The starting design is a 65-residue helical minibinder that sets its second and third helices against a largely helical face of a DUF4296 domain-containing protein from Bacteroides.

Target sequence: MACKVKRPDGVIAESQMEELLYDYHLARSMGENLPVSDNYKKALYIQSVFQKYDVTQAEFDSSMVWYTRHTDILAKIYEK

Starting binder sequence: MTRREMRRLLREARRRLRAAGASAEVTRQFAELIRRVHRAGKSLSQGRFLLEFFFAWARRDVAAR

Folding the sequences together gives this model.
Amino acid sequence: MACKVKRPDGVIAESQMEELLYDYHLARSMGENLPVSDNYKKALYIQSVFQKYDVTQAEFDSSMVWYTRHTDILAKIYEK
Amino acid sequence: MTRREMRRLLREARRRLRAAGASAEVTRQFAELIRRVHRAGKSLSQGRFLLEFFFAWARRDVAAR
């Protein structure tokens, strides 16, 4: 017997998470190329992504925790 | 990322996750995820990002005990 694991309310939907993570990693890559003096822009790039998808840092962190426990789903997101 | 980069990331992950008190299950889940991420052609930077979340997860589990 196996219960189907339900995504909790407040966890970002898979399709939205897919788009969010794509933009998130793009923003991180842009920040990696900046001088140390521009380090604050890394946070601004990330904040812009969260604002685009109307999510908070807390919602993103909770979603990542949940998805790390459900790696099949997370892997599908990264395979796209 | 290259296969060599993936192997090095997984070795680092095993060490860091075990040091943080992560279960063998958590470590195995990370390894499978990274294998699929590597097959999809994603970067080492993305793999390291995922490691930081697994590491944070492991630390939360230990702190909750």

All structures and binding outcomes described here are computed by a model, and none is measured.

On binder helix 2, Leu33, Val37 and Ala40 lie along the target stretch from Leu74 to Glu79, and Arg36 forms a salt bridge with target Glu79. In the following loop, binder Lys42 hydrogen bonds to the backbone of target Lys80. On binder helix 3, Phe49 sits among target Tyr24, His25, Arg28, Phe60 and Met64, while binder Ser45, Gln46, Leu50, Phe53, Phe54 and Trp57 extend the interface to either side.

Mutated residues always belong to the binder. Each mutant is compared with the parent sequence, meaning the best design up to that point.

## Mutant 1

Leu33→Trp + Leu50→Met changes two leucines, the first resting on target Leu74 and Ala75 and the second on target Tyr78. The mutant is predicted to bind worse and is set aside. It yields no reliable pose. The bulky indole may crowd the target helix, although the more flexible methionine could also contribute.

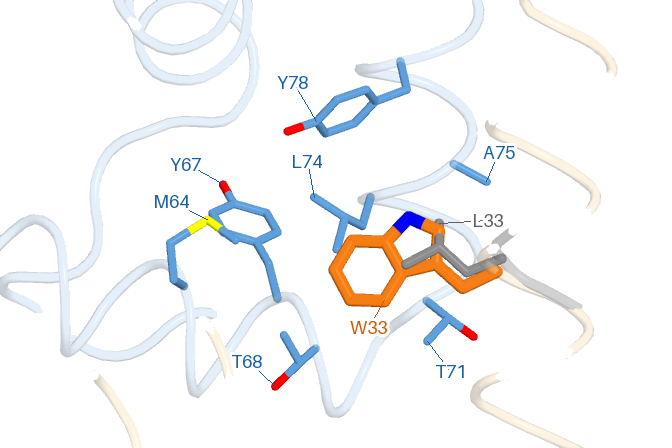
Leu33→Trp overlaid on the parent pose, with the old side chain in gray, the new one in orange, and target residues including Leu74 and Ala75 in blue. Only one of the repeated predictions is pictured each time, with dashes for its possible hydrogen bonds; the discussion ignores those that don't recur across predictions.

## Mutant 2

In Arg36→Asn + Arg39→His, Arg36 touches target Ala75 and pairs with target Glu79, whereas Arg39 has no consistent partner. The modelled interaction gets weaker, so both arginines stay. The new contacts are uncertain, but a short, neutral asparagine cannot keep the salt bridge, which is the likelier cost.

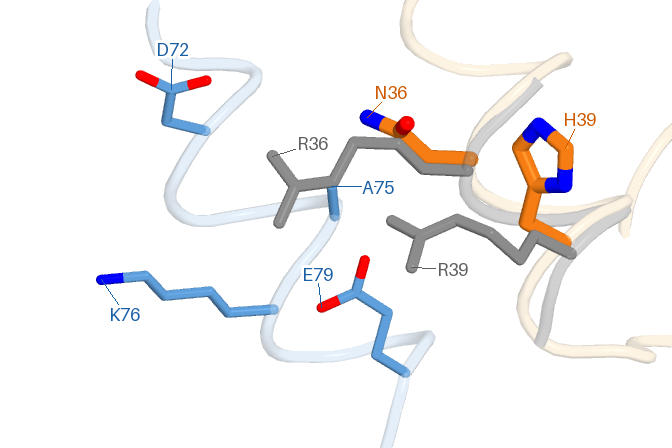
Arg36→Asn + Arg39→His on the parent pose, near target Asp72, Ala75 and Glu79.

## Mutant 3

Ser45→Thr adds a methyl group to a side chain that hydrogen bonds to target Glu32. The change is computed to be unfavorable and is dropped. No dependable structure emerges. Threonine's β-branch may misalign the hydroxyl or suit the helix less well.

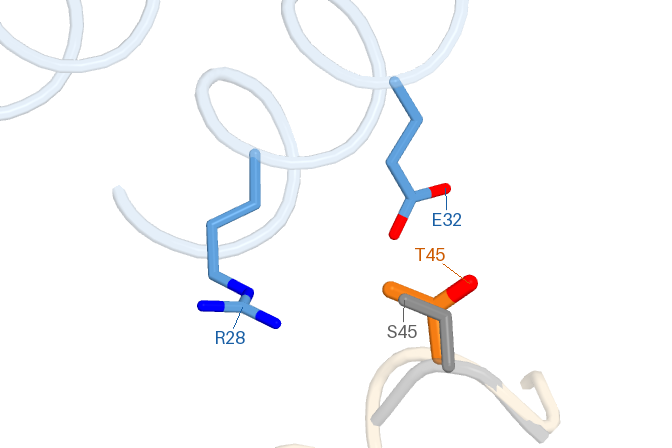
Ser45→Thr on the parent pose, beside target Arg28 and Glu32.

## Mutant 4

Phe49→Gln + Phe53→Ile replaces the ring lodged among target Tyr24, His25, Arg28, Phe60 and Met64, along with a second ring on Met64. This pair is expected to reduce affinity and is not kept. The pose is unresolved, but polar glutamine plausibly fits poorly where an aromatic ring covers a largely nonpolar surface.

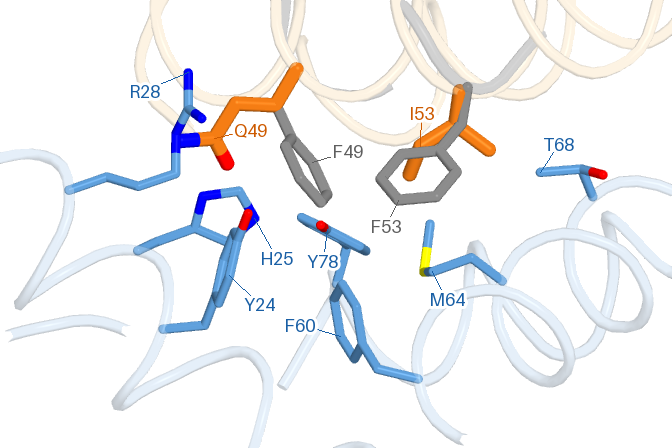
Phe49→Gln + Phe53→Ile on the parent pose, with target Tyr24, Phe60 and Met64.

## Mutant 5

Phe53→Asn + Phe55→Ile alters one phenylalanine that lies on target Met64 and another with no regular target contact. The modelled interaction gets stronger, and this becomes the parent sequence. Asn53 still meets target Met64, Ile55 stays off the interface, and binder Arg36 now also packs against target Glu79. Position 53 apparently does not need a ring, though neither mutation can be credited alone.

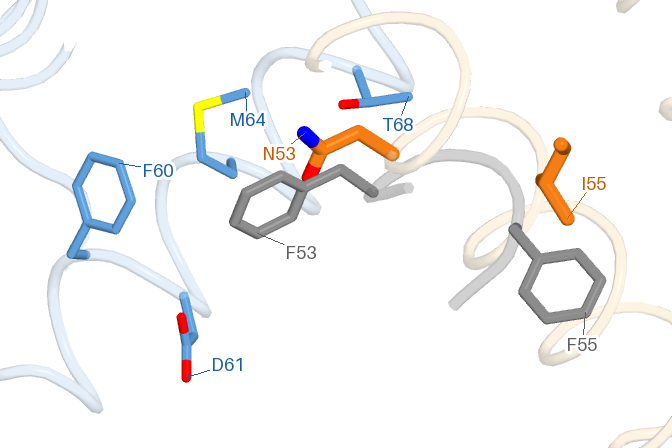
Phe53→Asn + Phe55→Ile, with target Phe60, Met64 and Thr68.

## Mutant 6

Gln29→Arg + Asn53→Asp introduces charges where Gln29 grazes target Thr71 and Asn53 contacts target Met64. Predicted binding is much worse, and the parent sequence stands. The model cannot place this mutant with confidence. A carboxylate against methionine may be costly to desolvate, or the long arginine may fit badly.

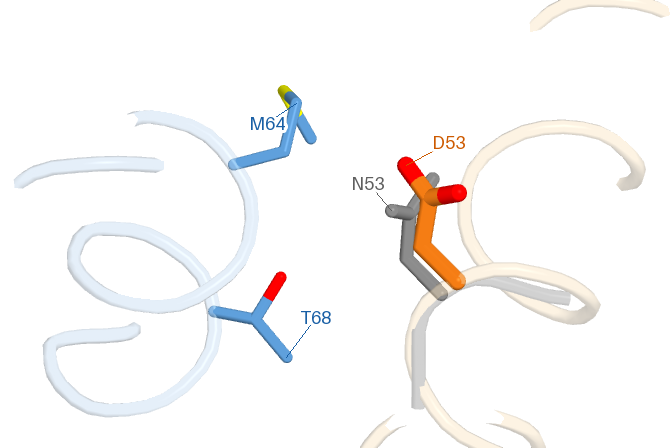
Asn53→Asp on the parent pose, near target Met64 and Thr68.

## Mutant 7

Leu33→Gln + Trp57→Glu makes two positions more polar. In the parent sequence, Leu33 contacts target Thr71, Leu74 and Ala75, and Trp57 lies across target Thr68 and Arg69. The combination is computed to be strongly unfavorable and is discarded. Without a trustworthy pose the cause is uncertain, but lost hydrophobic packing at position 33 is a reasonable suspect.

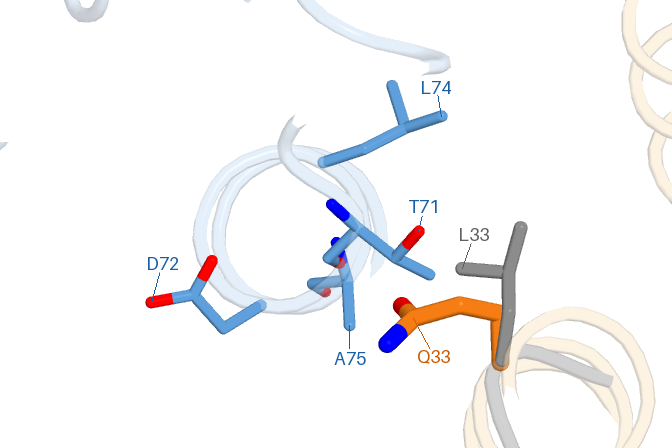
Leu33→Gln on the parent pose, facing target Thr71, Leu74 and Ala75.

## Mutant 8

Trp57→Asp + Asp61→Ile replaces the indole on target Thr68 and Arg69 and an aspartate that only brushes Arg69. The pair is expected to enhance affinity and is carried forward. Asp57 packs against target Arg69 and forms a salt bridge with it, while Ile61 touches it lightly. Moving the negative charge one helical turn probably helps, even though binder Arg60 now approaches the like charge of Arg69 and binder Leu33 loses contact with target Thr71. The two mutations are not tested separately.

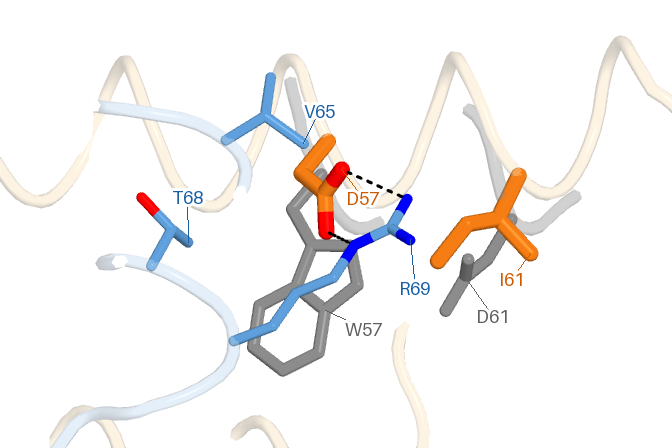
Trp57→Asp + Asp61→Ile, with target Val65, Thr68 and Arg69.

## Mutant 9

Arg65→Gln neutralizes the binder's last side chain, which has no persistent target contact. This mutant is predicted to bind better and becomes the parent sequence. Gln65 likewise lacks a partner. Elsewhere, binder Arg36 gains a salt bridge to target Asp72, and binder Lys42 loses its hydrogen bond to the backbone of target Lys80. Local contacts do not explain the gain, which may be indirect.

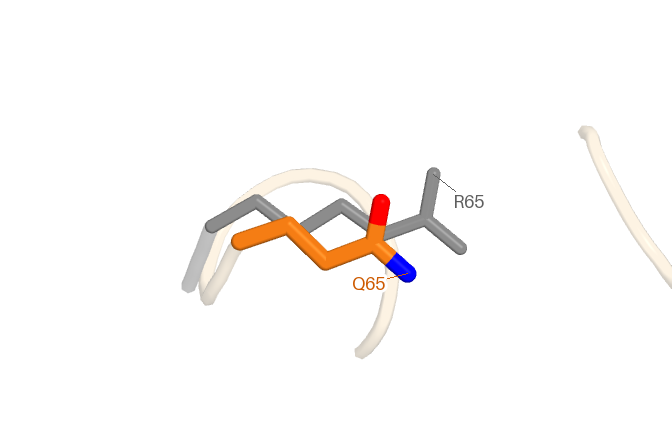
Arg65→Gln, with no target residue near enough to draw.

## Mutant 10

Gln46→Tyr puts an aromatic ring where glutamine leans on target His25. The modelled interaction gets much weaker, so Gln46 is retained. No clear binding mode is found. The larger, more rigid tyrosine may not fit the available space.

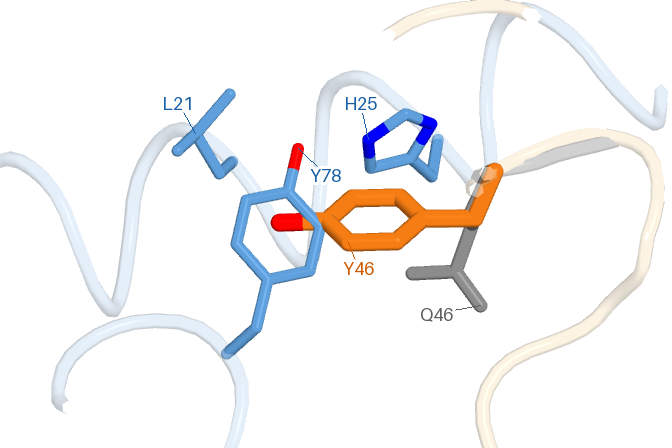
Gln46→Tyr on the parent pose, among target Leu21, His25 and Tyr78.

## Mutant 11

Phe54→Ser + Asp57→Gln changes the ring covering target Thr68 and Thr71 and the acid paired with target Arg69. A large drop in affinity is expected, and neither mutation is kept. Ser54 scarcely reaches target Thr68, and Gln57 rests on Thr68 instead of pairing with Arg69. Binder Lys42 regains its bond to the backbone of target Lys80, but this seems too little to offset losing both the packing and the salt bridge.

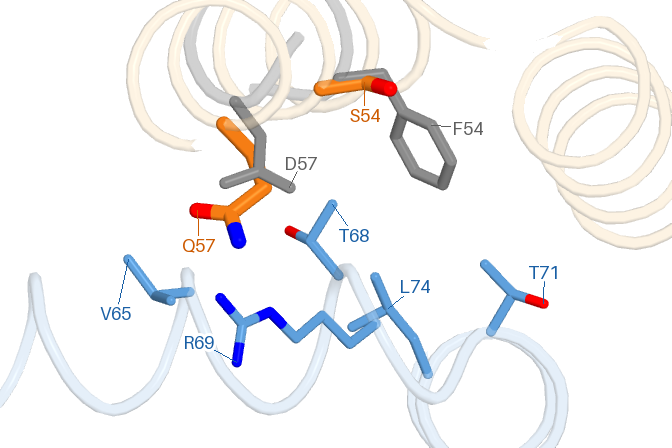
Phe54→Ser + Asp57→Gln, with target Thr68, Arg69 and Thr71.

## Mutant 12

Arg36→Phe replaces a residue that lies on target Ala75 and bridges target Asp72 and Glu79. The substitution is computed to be highly unfavorable and is rejected. Its pose is undetermined, but a phenyl ring cannot pair with either carboxylate, which probably accounts for the loss.

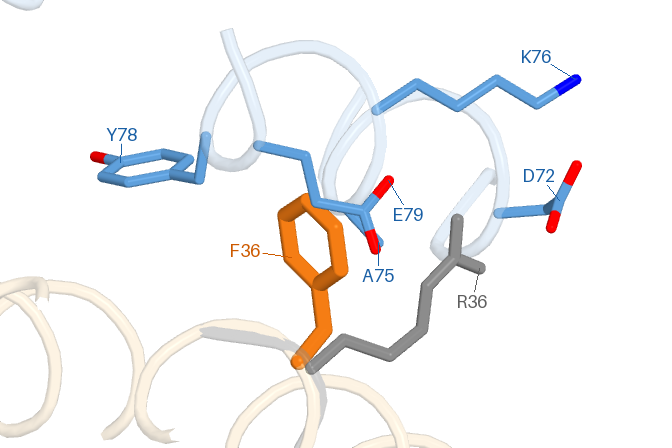
Arg36→Phe on the parent pose, near target Asp72, Ala75 and Glu79.

## Mutant 13

In Ser45→Asp + Asp57→Glu, the serine by now only skims target Arg28 and Glu32, while Asp57 pairs with target Arg69. The mutant is predicted to bind worse, leaving the parent sequence unchanged. Glu57 keeps the salt bridge and adds contact with target Thr68. Asp45 pairs with target Arg28 but also sits close to target Glu32, and that repulsion may outweigh the added contacts.

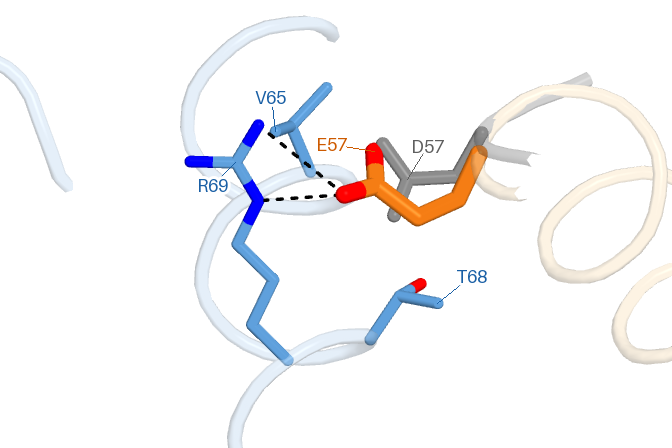
Asp57→Glu, with target Val65, Thr68 and Arg69.

## Mutant 14

Phe54→Thr shrinks the side chain that spans target Thr68 and Thr71. This single mutation is expected to reduce affinity sharply and is not adopted. Although no reliable pose results, the outcome agrees with mutant 11 in suggesting that a small hydroxyl-bearing residue cannot replace the ring's packing.

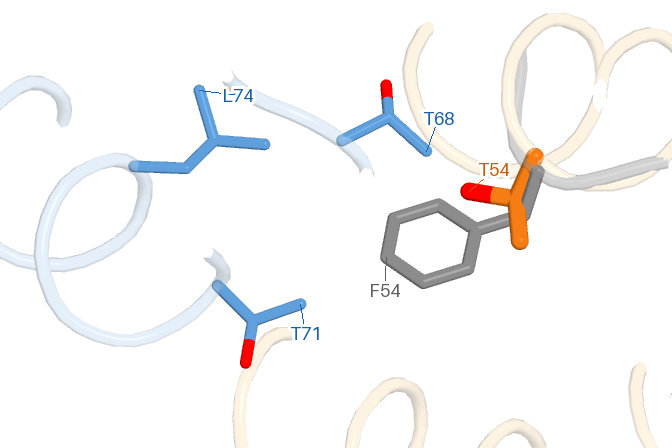
Phe54→Thr on the parent pose, beside target Thr68, Thr71 and Leu74.

## Mutant 15

Leu33→Ser + Phe49→Ile alters the leucine on target Leu74 and Ala75 and the ring in the pocket around target Tyr24 and Phe60. The modelled interaction gets far weaker, and both original residues stay. The new arrangement is uncertain. Serine probably covers too little nonpolar surface and isoleucine may underfill the pocket, but their effects cannot be separated.

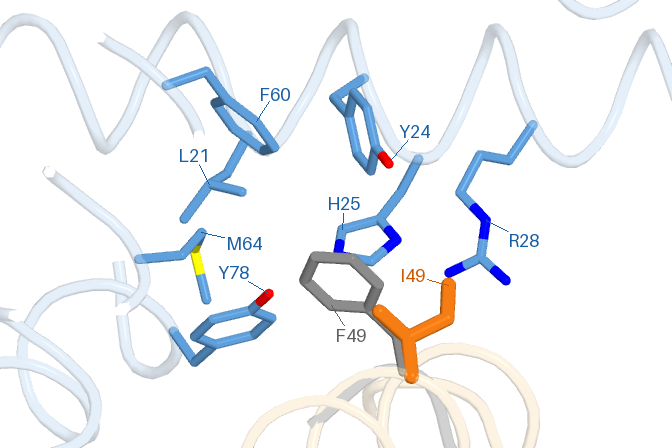
Phe49→Ile on the parent pose, among target Tyr24, His25, Arg28, Phe60 and Met64.

## Mutant 16

Arg36→Lys + Leu50→Phe keeps a positive residue opposite target Asp72 and Glu79 and a hydrophobic one opposite target Leu74 and Tyr78. The pair is predicted to bind much worse and is dropped. The model settles on no firm pose. Lysine may be unable to span both acids as arginine does, or phenylalanine may overfill the leucine's site.

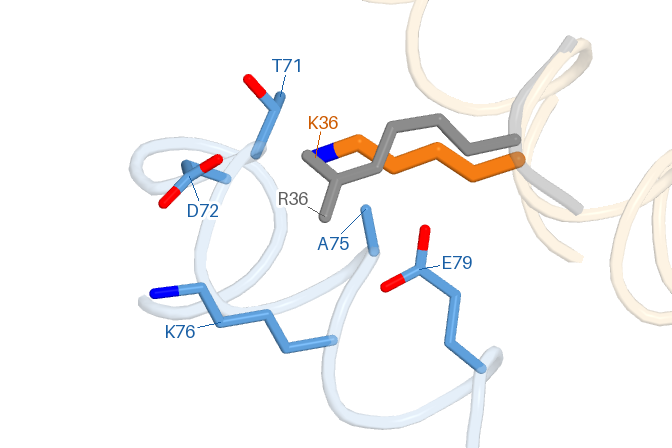
Arg36→Lys on the parent pose, with target Asp72, Ala75 and Glu79.

## Mutant 17

Ser45→Thr + Phe49→Ile changes the serine at the fringe of target Arg28 and Glu32 and the ring beside target Tyr24 and Phe60. The result is computed to be very unfavorable, and the parent sequence is retained. The new contacts cannot be assigned. Phe49→Ile is shared with mutant 15 and is a likely contributor, though Ser45→Thr alone also weakens predicted binding in the starting design.

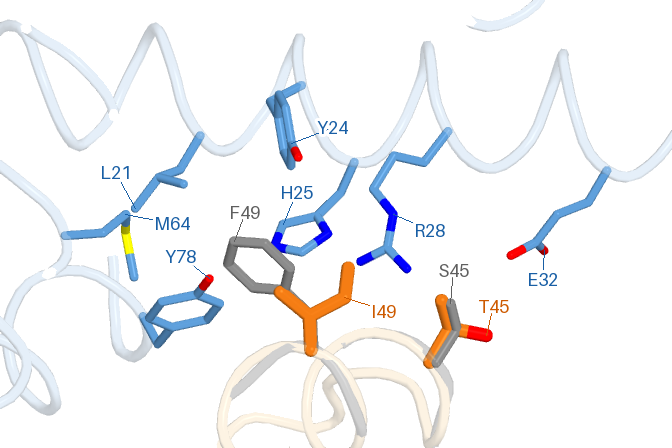
Ser45→Thr + Phe49→Ile on the parent pose, near target Tyr24, Arg28 and Glu32.

## Mutant 18

Gln29→Thr shortens a side chain that now packs against target Thr71. Expected affinity falls steeply, so the glutamine is kept. No dependable pose is available to explain so large an effect. Threonine may fall short of the target or destabilize binder helix 2.

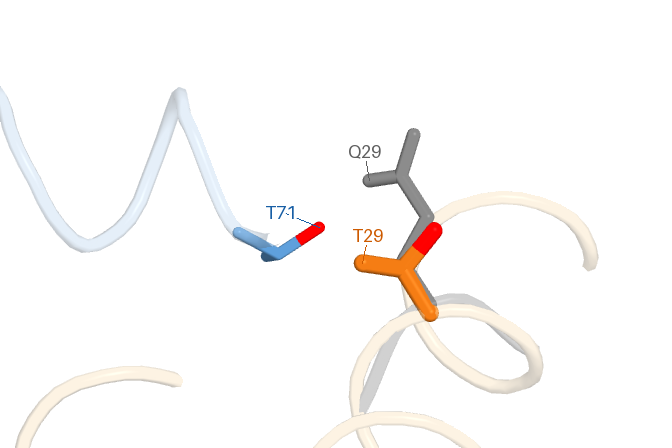
Gln29→Thr on the parent pose, next to target Thr71.

## Final design and target preferences

The best design overall is mutant 9, which carries Phe53→Asn + Phe55→Ile + Trp57→Asp + Asp61→Ile + Arg65→Gln. It is predicted to bind far better than the starting design, and its interface is modelled with confidence.

Final binder sequence: MTRREMRRLLREARRRLRAAGASAEVTRQFAELIRRVHRAGKSLSQGRFLLENFIADARRIVAAQ

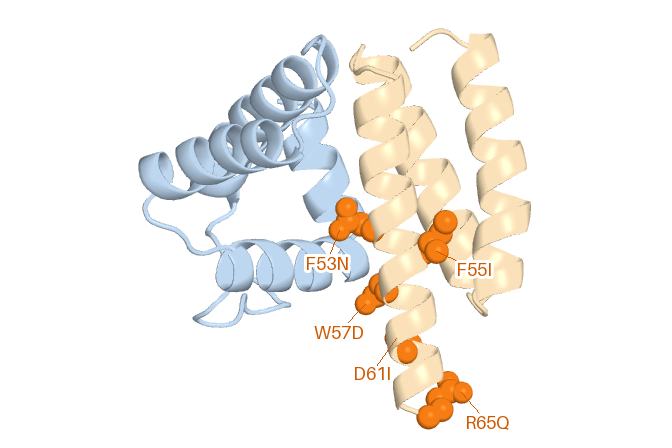
The final complex, with the target in pale blue, the binder in pale orange and the side chains that differ from the start as orange spheres.

The predictions favor a closely fitted hydrophobic center. This means aromatic rings at binder position 49, in the pocket around target Tyr24 and Phe60, and at position 54, over target Thr68 and Thr71. Leucine-sized residues at binder positions 33 and 50 suit target Leu74, Ala75 and Tyr78. Of these four positions, only 54 is tested alone. At binder position 53, a neutral asparagine is enough against target Met64.

Around this center, the predictions favor complementary charges, with binder Arg36 between target Asp72 and Glu79 and an acid at binder position 57 facing target Arg69. They also favor keeping binder Gln29, Ser45 and Gln46. The changes they discourage are shrinking the rings at binder positions 49 and 54, enlarging the central leucines, making position 33 polar, replacing Arg36, and placing an acid beside target Glu32 or Met64.